# Side-chain replacements in a minibinder against a DUF6876 protein

The target was a DUF6876 domain-containing protein from Chryseobacterium.

Target sequence: MTKRIKRRNSANELYDNYTFPQKLIQYRNGIHITEGIYDIVHNENFSQIIDIICRHKKNFEVEIWKFSRQHENRFTLMASNTLNIPFLKLENIEADFYFDDLILIKKNRLICLPIEENLY

Starting binder sequence: QSIQERALEYFEDELMPKVLEAFAKLEGIDLDDIDNYSKIFLSINFNKGGTYTFYIYRRREDDPDKVNIFKFKVKDDKVEFIEKTEQ

Co-folded model of the target and the binder:
């Protein structure tokens, strides 16, 4: 393919300084969040999406949650296990989020960034 | 509680039992056995006026690496089987 398309601006690529374990932060429904998730909630107005993830029933031991821009201020939230077996897709979510995408991991009652996964 | 969170509760509490019952009847299986062979993928589009899509993945007995995918559409609390495809 020779056509170049707009490169996506991933939050994971900019939120990449979380390489040492820190004290986990209790969030809601018995779920903790890492420093990276806390910073994204605070800096990027992301609490609506984290709240959805916390409230949704557990489907797999390790869940991959992907938040992706469709267009303008409309986003898709997709959830799957580590083998890409999906269990949830929400489309046309209105959100005020700067980046084009963000991948999160939920396991062991913890929500974290991929770079943080092996620290806890 | 957000609009998205309320929609998920409605799906899980009200619509999913109806979809599972329709699927069990379609496939001639016991409702109690569904979780052994099937996974449910829920797709919601918030701008489509109450139309919801359920996908049920059922592993094939003749090849565990293949799945049949059953698509159901729900509108106004009515469940409609749309299609069966393979993956």
């Amino acid at each position: 393919m020779t056509k170049r398309i707009k490169r996506r601006n991933s939050a994971n690529e900019l939120y990449d300084n979380y390489t040492f374990p820190q004290k986990l932060i209790q969030y809601r429904n018995g779920i903790h969040i890492t420093e990276g998730i806390y910073d994204i909630v605070h800096n990027e107005n992301f609490s609506q999406i984290i709240d959805i993830i916390c409230r949704h029933k557990k489907n797999f031991e390790v869940e991959i949650w992907k938040f992706s821009r469709q267009h303008e201020n409309r986003f898709t939230l997709m959830a799957s296990n580590t083998l890409n077996i999906p269990f949830l897709k929400l489309e046309n979510i209105e959100a005020d989020f700067y980046f084009d995408d963000l991948i999160l991991i939920k396991k062991n009652r913890l929500i974290c960034l991929p770079i943080e996964e092996n620290l806890y | 509680q957000s609009i998205q969170e309320r929609a998920l509760e409605y799906f899980e509490d009200e619509l999913m039992p109806k979809v599972l019952e329709a699927f069990a009847k379609l496939e001639g299986i016991d409702l109690d056995d569904i979780d052994n062979y099937s996974k449910i993928f829920l797709s919601i589009n918030f701008n489509k006026g109450g139309t919801y899509t359920f996908y049920i993945y059922r592993r094939r007995e003749d090849d565990p690496d293949k799945v049949n995918i059953f698509k159901f559409k729900v509108k106004d609390d009515k469940v409609e089987f749309i299609e069966k495809t393979e993956q």

All structures and binding outcomes described here were computed, not measured.

## The binder's first strand

The first mutant combined F41Y and N45D, and computed binding went down. Binder Phe41 had nestled among target Met78, Pro86, Phe87, Leu88 and Lys89, while binder Asn45 had rested on target Glu91. The mutant could not be placed reliably on the target. A hydroxyl in greasy surroundings or an acid beside a glutamate might have been responsible, but the two were not separated.

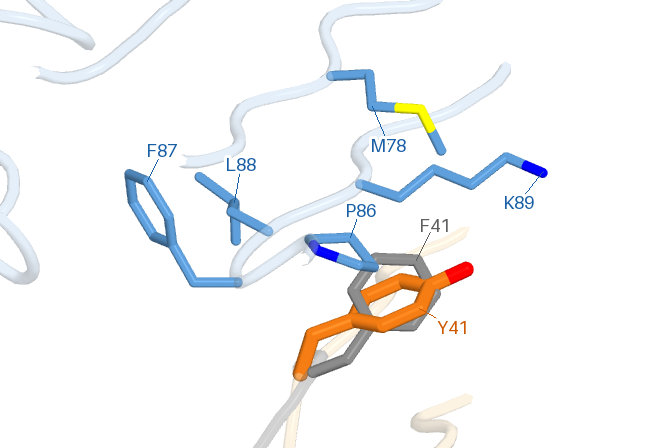
F41Y is shown with target Met78 and Pro86 through Lys89, with the old side chain gray, the new one orange and target residues blue. Here and below, any dashes link polar atoms that lie close in one sampled model; the text follows the consensus of the predictions, so the two can differ.

With I40P, computed binding also fell. Binder Ile40 had only grazed target Pro86 and Phe87, yet the mutant had no dependable docked position. Proline lacks a backbone NH and restricts the chain's shape, so it may have distorted the strand just ahead of Phe41. The starting sequence remained the working design.

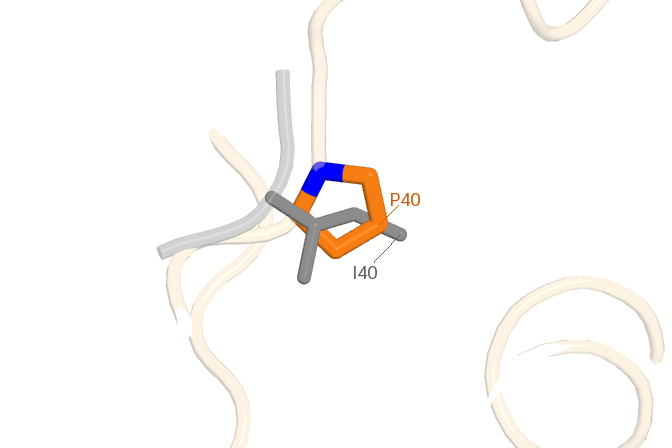
I40P is shown alone, with no target residue near enough to draw.

## Helix 1 and the strand together

Pairing L8N with F41W lowered computed binding. Binder Leu8, in helix 1, had leaned on target His56, and asparagine offered a shorter, polar substitute. Tryptophan put a larger ring system in the space that Phe41 had occupied. Either could have spoiled the fit, and the mutant's placement was too uncertain to read new contacts from.

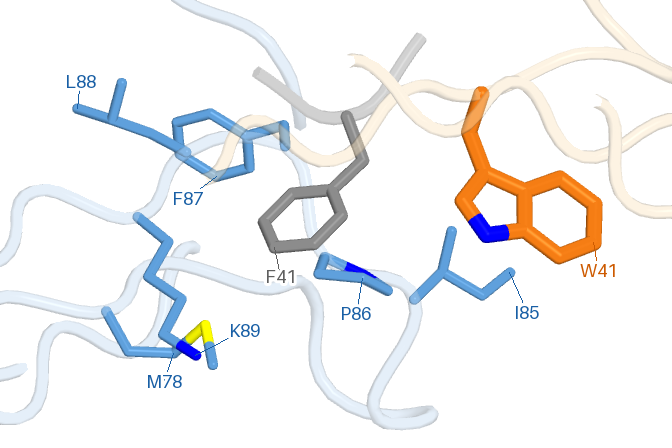
F41W is shown with target Met78 and Ile85 through Lys89, with the mutant laid onto the earlier design's pose.

Computed binding dropped for L8R with L42E, and no convincing complex emerged. Besides Leu8's contact with target His56, this mutant disturbed binder Leu42, whose backbone had hydrogen-bonded to target Phe87 and Lys89 while its side chain lay on target Leu88. Both replacements put a charge where a leucine had been, which plausibly made these surfaces harder to bury.

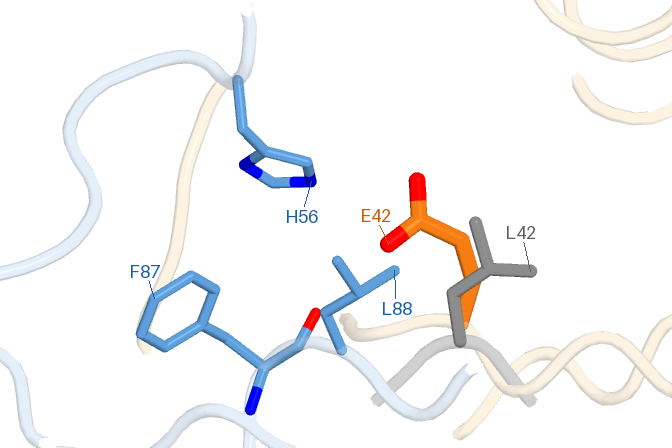
L42E is shown with target His56, Phe87 and Leu88.

The mutant carrying Q4E and N45D raised computed binding greatly. Binder Gln4 had simply touched target Ile52. Glu4 kept that contact, reached target Ile93 and hydrogen-bonded to target Gln48. On the strand, binder Asp45 still lay against target Glu91, now as a like charge, and added a hydrogen bond to target Asn92.

The new polar links may have outweighed that repulsion, though neither replacement could be credited alone. Since N45D had also been in the first mutant, it was evidently tolerable in at least one setting, which cast suspicion on F41Y. The Q4E and N45D mutant became the working design.

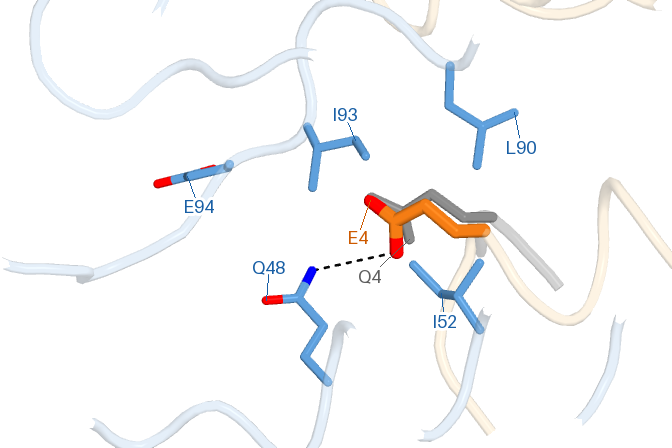
Q4E is shown with target Gln48, Ile52, Leu90, Ile93 and Glu94.

## The strand's two phenylalanines

F41D, made alone, sent computed binding far down. In the working design, binder Phe41 covered target Pro86, Phe87, Leu88 and Lys89, whereas the mutant found no trustworthy position. Aspartate is small and costly to strip of water, so it probably could not replace the ring's broad nonpolar surface, even with a target lysine nearby.

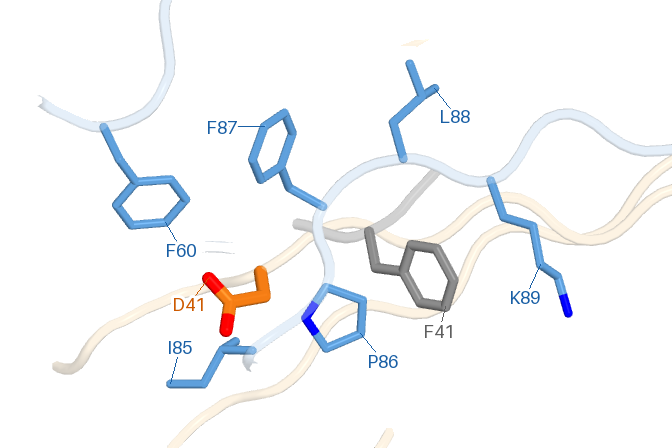
F41D is shown with target Phe60 and Ile85 through Lys89, with the mutant laid onto the earlier design's pose.

A large fall in computed binding followed F46T. Binder Phe46 had packed against target Leu90 and Ile93 and shared a backbone hydrogen bond with target Glu91. Thr46 merely brushed target Glu91 and Asn92, and neighbouring binder Asp45 lost its packing on Glu91. A new salt bridge from binder Asp13 to target Lys57 did not compensate. The large ring seemed to hold this end of the strand in place.

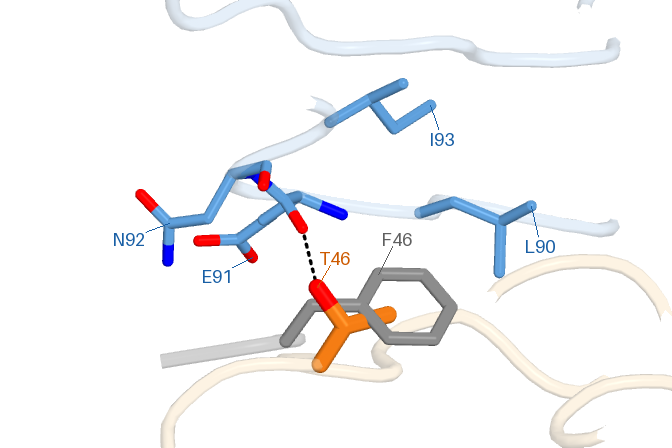
F46T is shown with target Leu90, Glu91, Asn92 and Ile93.

## Around the beginning of helix 1

Together, E5V and D45P drove computed binding steeply down. Binder Glu5 had formed a salt bridge with target Arg28 and touched target Ile52 and the like-charged Asp51. Valine could not make that bridge. Proline at binder position 45 removed the side chain that had bonded to target Asn92 and may have bent the strand. With no reliable model of the complex, the causes stayed entangled.

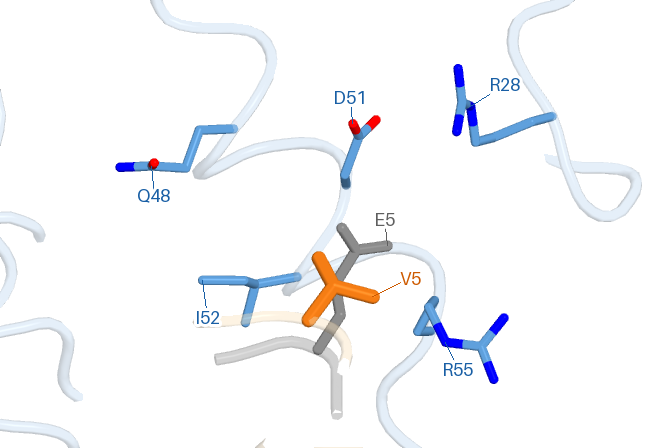
E5V is shown with target Arg28, Gln48, Asp51, Ile52 and Arg55.

For E4L with E5D, computed binding was much lower. Binder Leu4 touched target Gln48, Ile52 and Ile93 but could not reproduce Glu4's hydrogen bond. The shorter binder Asp5 formed a salt bridge with target Arg55 instead of Arg28. Farther away, backbone-directed hydrogen bonds disappeared between binder Glu12 and target Lys57, and between binder Leu42 and target Phe87. These distant losses suggested that the helix and strand did not settle independently.

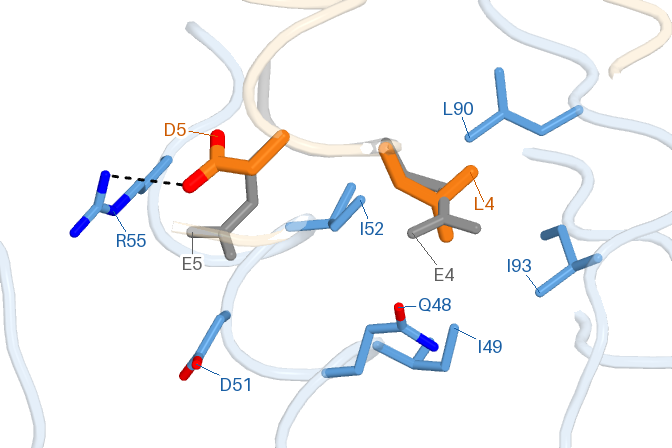
E4L and E5D are shown with target Gln48, Asp51, Ile52, Arg55 and Ile93.

The single replacement L8F reduced computed binding sharply and left the binder's position unresolved. Binder Leu8 had fitted against target His56 and Leu88, touching both the helical side of the site and its strand. Phenylalanine is also hydrophobic, so greasiness alone was not enough. Taken with the asparagine and arginine mutants, this hinted at a space suited to leucine's size and shape.

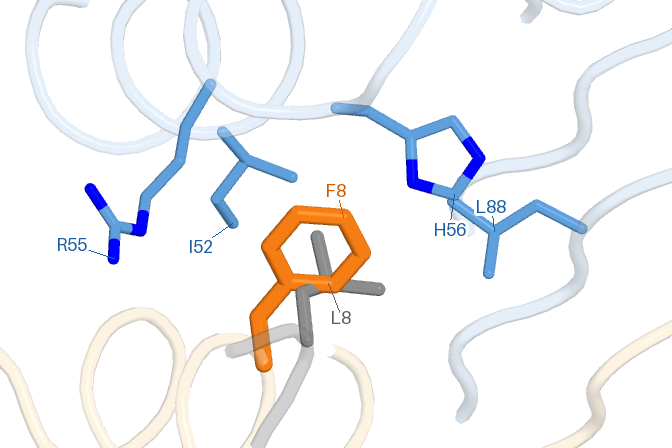
L8F is shown with target Ile52, Arg55, His56 and Leu88.

E4F and L42T together brought computed binding down by a wide margin. Binder Phe4 retained the packing on target Ile52 and Ile93 but lost the hydrogen bond to Gln48. Binder Thr42 kept Leu42's backbone bonds and its contact with target Leu88. Binder Ser2, Asp13 and Ser43 even gained contacts with target Gln48, Lys57 and Glu91, respectively. The lost bond or threonine's smaller nonpolar surface may have mattered, but the contacts did not explain so large a fall.

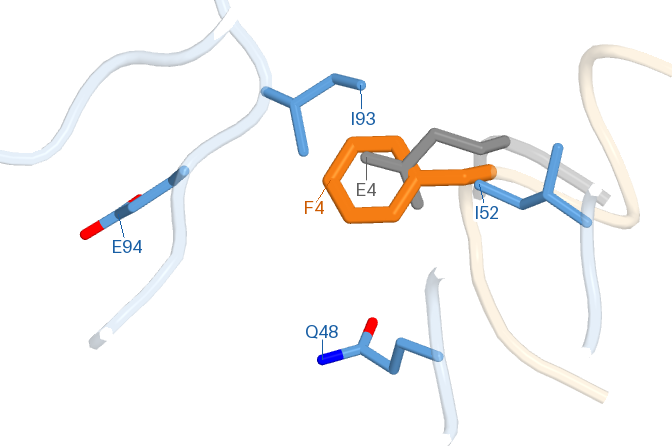
E4F is shown with target Gln48, Ile52, Ile93 and Glu94.

## Along the paired strands

Computed binding went down heavily with F41M and D45Q. Binder Met41 touched the same target residues as Phe41. Binder Gln45 removed the like-charge pairing with target Glu91 but lost the hydrogen bond to Asn92.

Elsewhere, binder Leu8 moved from target Leu88 to Leu90, binder Leu42 also left Leu88, and binder Asn47 stopped packing on target Asn92. Binder Ser2 gained a contact with target Gln48, and binder Glu12 a hydrogen bond to target His56. The uncovering of Leu88 suggested a looser hydrophobic centre, though it could not be traced to one replacement.

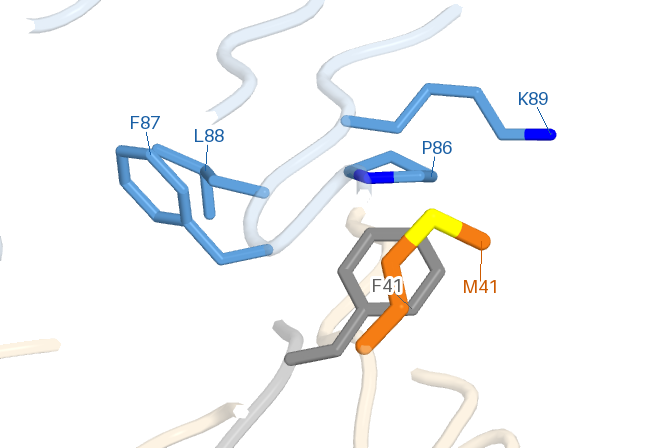
F41M is shown with target Pro86, Phe87, Leu88 and Lys89.

When F41Y was combined with S43P, computed binding plunged, and no credible arrangement was found. Binder Ser43 had rested on target Lys89, between the two binder residues whose backbones bonded to that lysine. Proline could have kinked this paired stretch. Tyrosine again added a hydroxyl to the ring at binder position 41, but as before, its effect was not isolated.

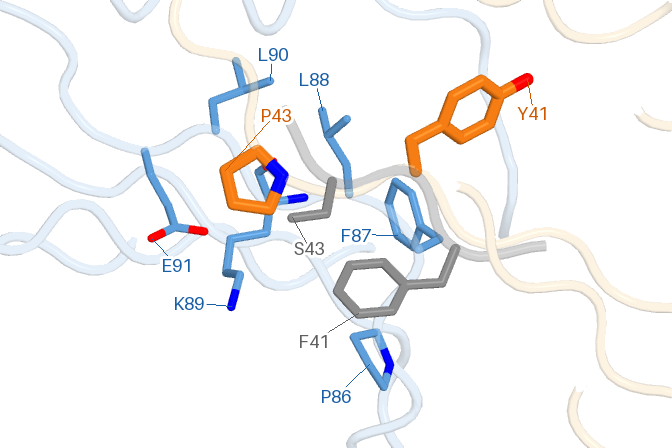
F41Y and S43P are shown with target Pro86 through Glu91, with the mutant laid onto the earlier design's pose.

F41E by itself produced a large drop in computed binding. The packing of binder Phe41 on target Pro86 through Lys89 gave way to an uncertain placement. Glutamate reaches farther than aspartate but fared similarly, which suggested that the position needed a flat, nonpolar face more than a charged partner for target Lys89.

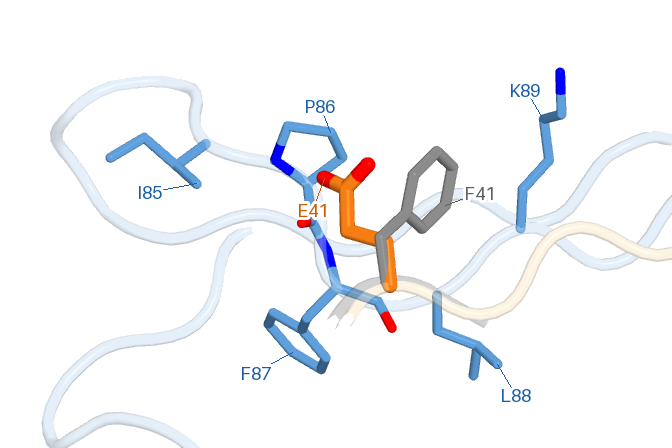
F41E is shown with target Ile85 through Lys89, with the mutant laid onto the earlier design's pose.

After I44E, computed binding was far weaker, with no well-defined complex. Binder Ile44 had made backbone hydrogen bonds to target Lys89 and Glu91 and packed on target Leu90. Glutamate could in principle make the same backbone bonds, so the likelier trouble was placing a charge against leucine while losing a branched side chain that favors strands.

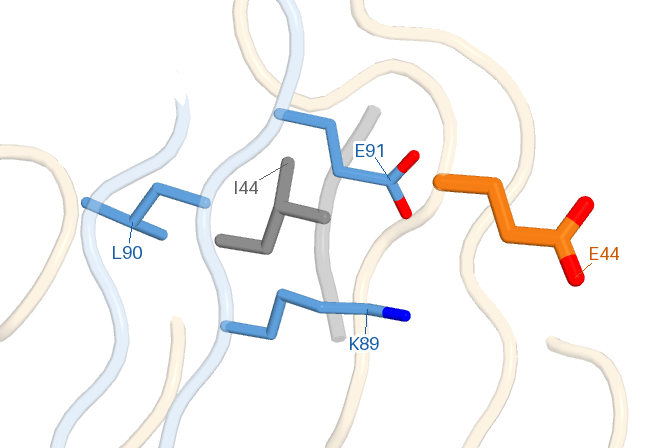
I44E is shown with target Lys89, Leu90 and Glu91, with the mutant laid onto the earlier design's pose.

## Helix 1 near target His56

With E12Y, computed binding went up. Binder Glu12 had touched target Lys57 and hydrogen-bonded to its backbone. Tyr12 instead lay against target Ile52, Arg55 and His56 and hydrogen-bonded to His56. Tyrosine's broad ring and polar tip plausibly suited this mixed surface.

The binder also shifted on the target. Its Leu8 now met target Asp51 and Ile52, and its Asp13 formed a salt bridge with target Arg55. Binder Glu4 lost its contacts with target Gln48, Ile52 and Ile93, so those had been useful, if at all, only in the earlier arrangement. This mutant became the working design.

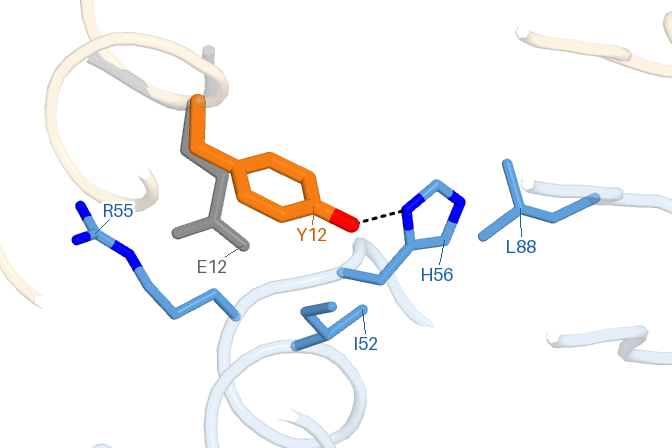
E12Y is shown with target Ile52, Arg55, His56 and Leu88, with the old binder laid onto the new pose.

## The whole interface

The best design overall carried Q4E, N45D and E12Y. Its computed binding was far above that of the start, and its interface was predicted with confidence.

Final binder sequence: QSIEERALEYFYDELMPKVLEAFAKLEGIDLDDIDNYSKIFLSIDFNKGGTYTFYIYRRREDDPDKVNIFKFKVKDDKVEFIEKTEQ

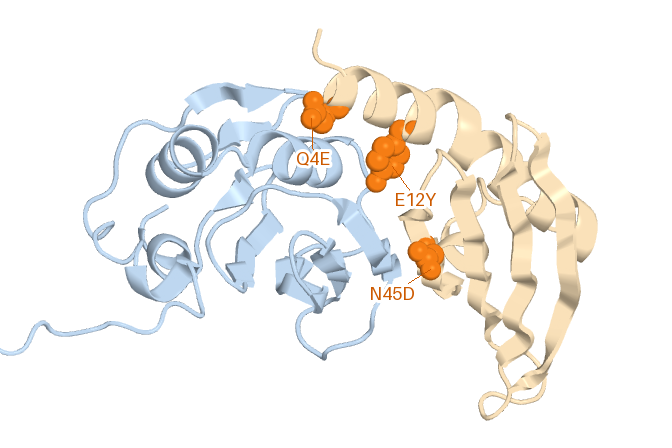
The whole final complex is shown with the target pale blue, the binder pale orange and side chains that differ from the start as orange spheres.

The predictions favored a binder strand paired, backbone to backbone, with target Phe87, Lys89 and Glu91. Its nonpolar side chains appeared to carry much of the interface: Phe41 over target Pro86 through Lys89, Leu42 on Leu88, Ile44 on Leu90, and Phe46 on Leu90 and Asn92. Binder Asp45 added a hydrogen bond to target Asn92 despite the nearby Glu91.

On helix 1, the predictions favored leucine at position 8 and tyrosine at position 12, together covering target Asp51, Ile52, Arg55 and His56, with binder Asp13 bridging to Arg55. Glutamate at binder position 4 was retained but no longer touched the target.

The clearest changes to avoid, each predicted to weaken binding on its own, were acids at binder positions 41 and 44, threonine in place of Phe46, phenylalanine in place of Leu8, and proline at position 40. Prolines elsewhere in the strand also fared poorly, though only in double mutants. Overall, the predictions favored an unbroken strand with well-fitted hydrophobic side chains, backed by a helix offering an aromatic ring and polar partners to target Arg55 and His56.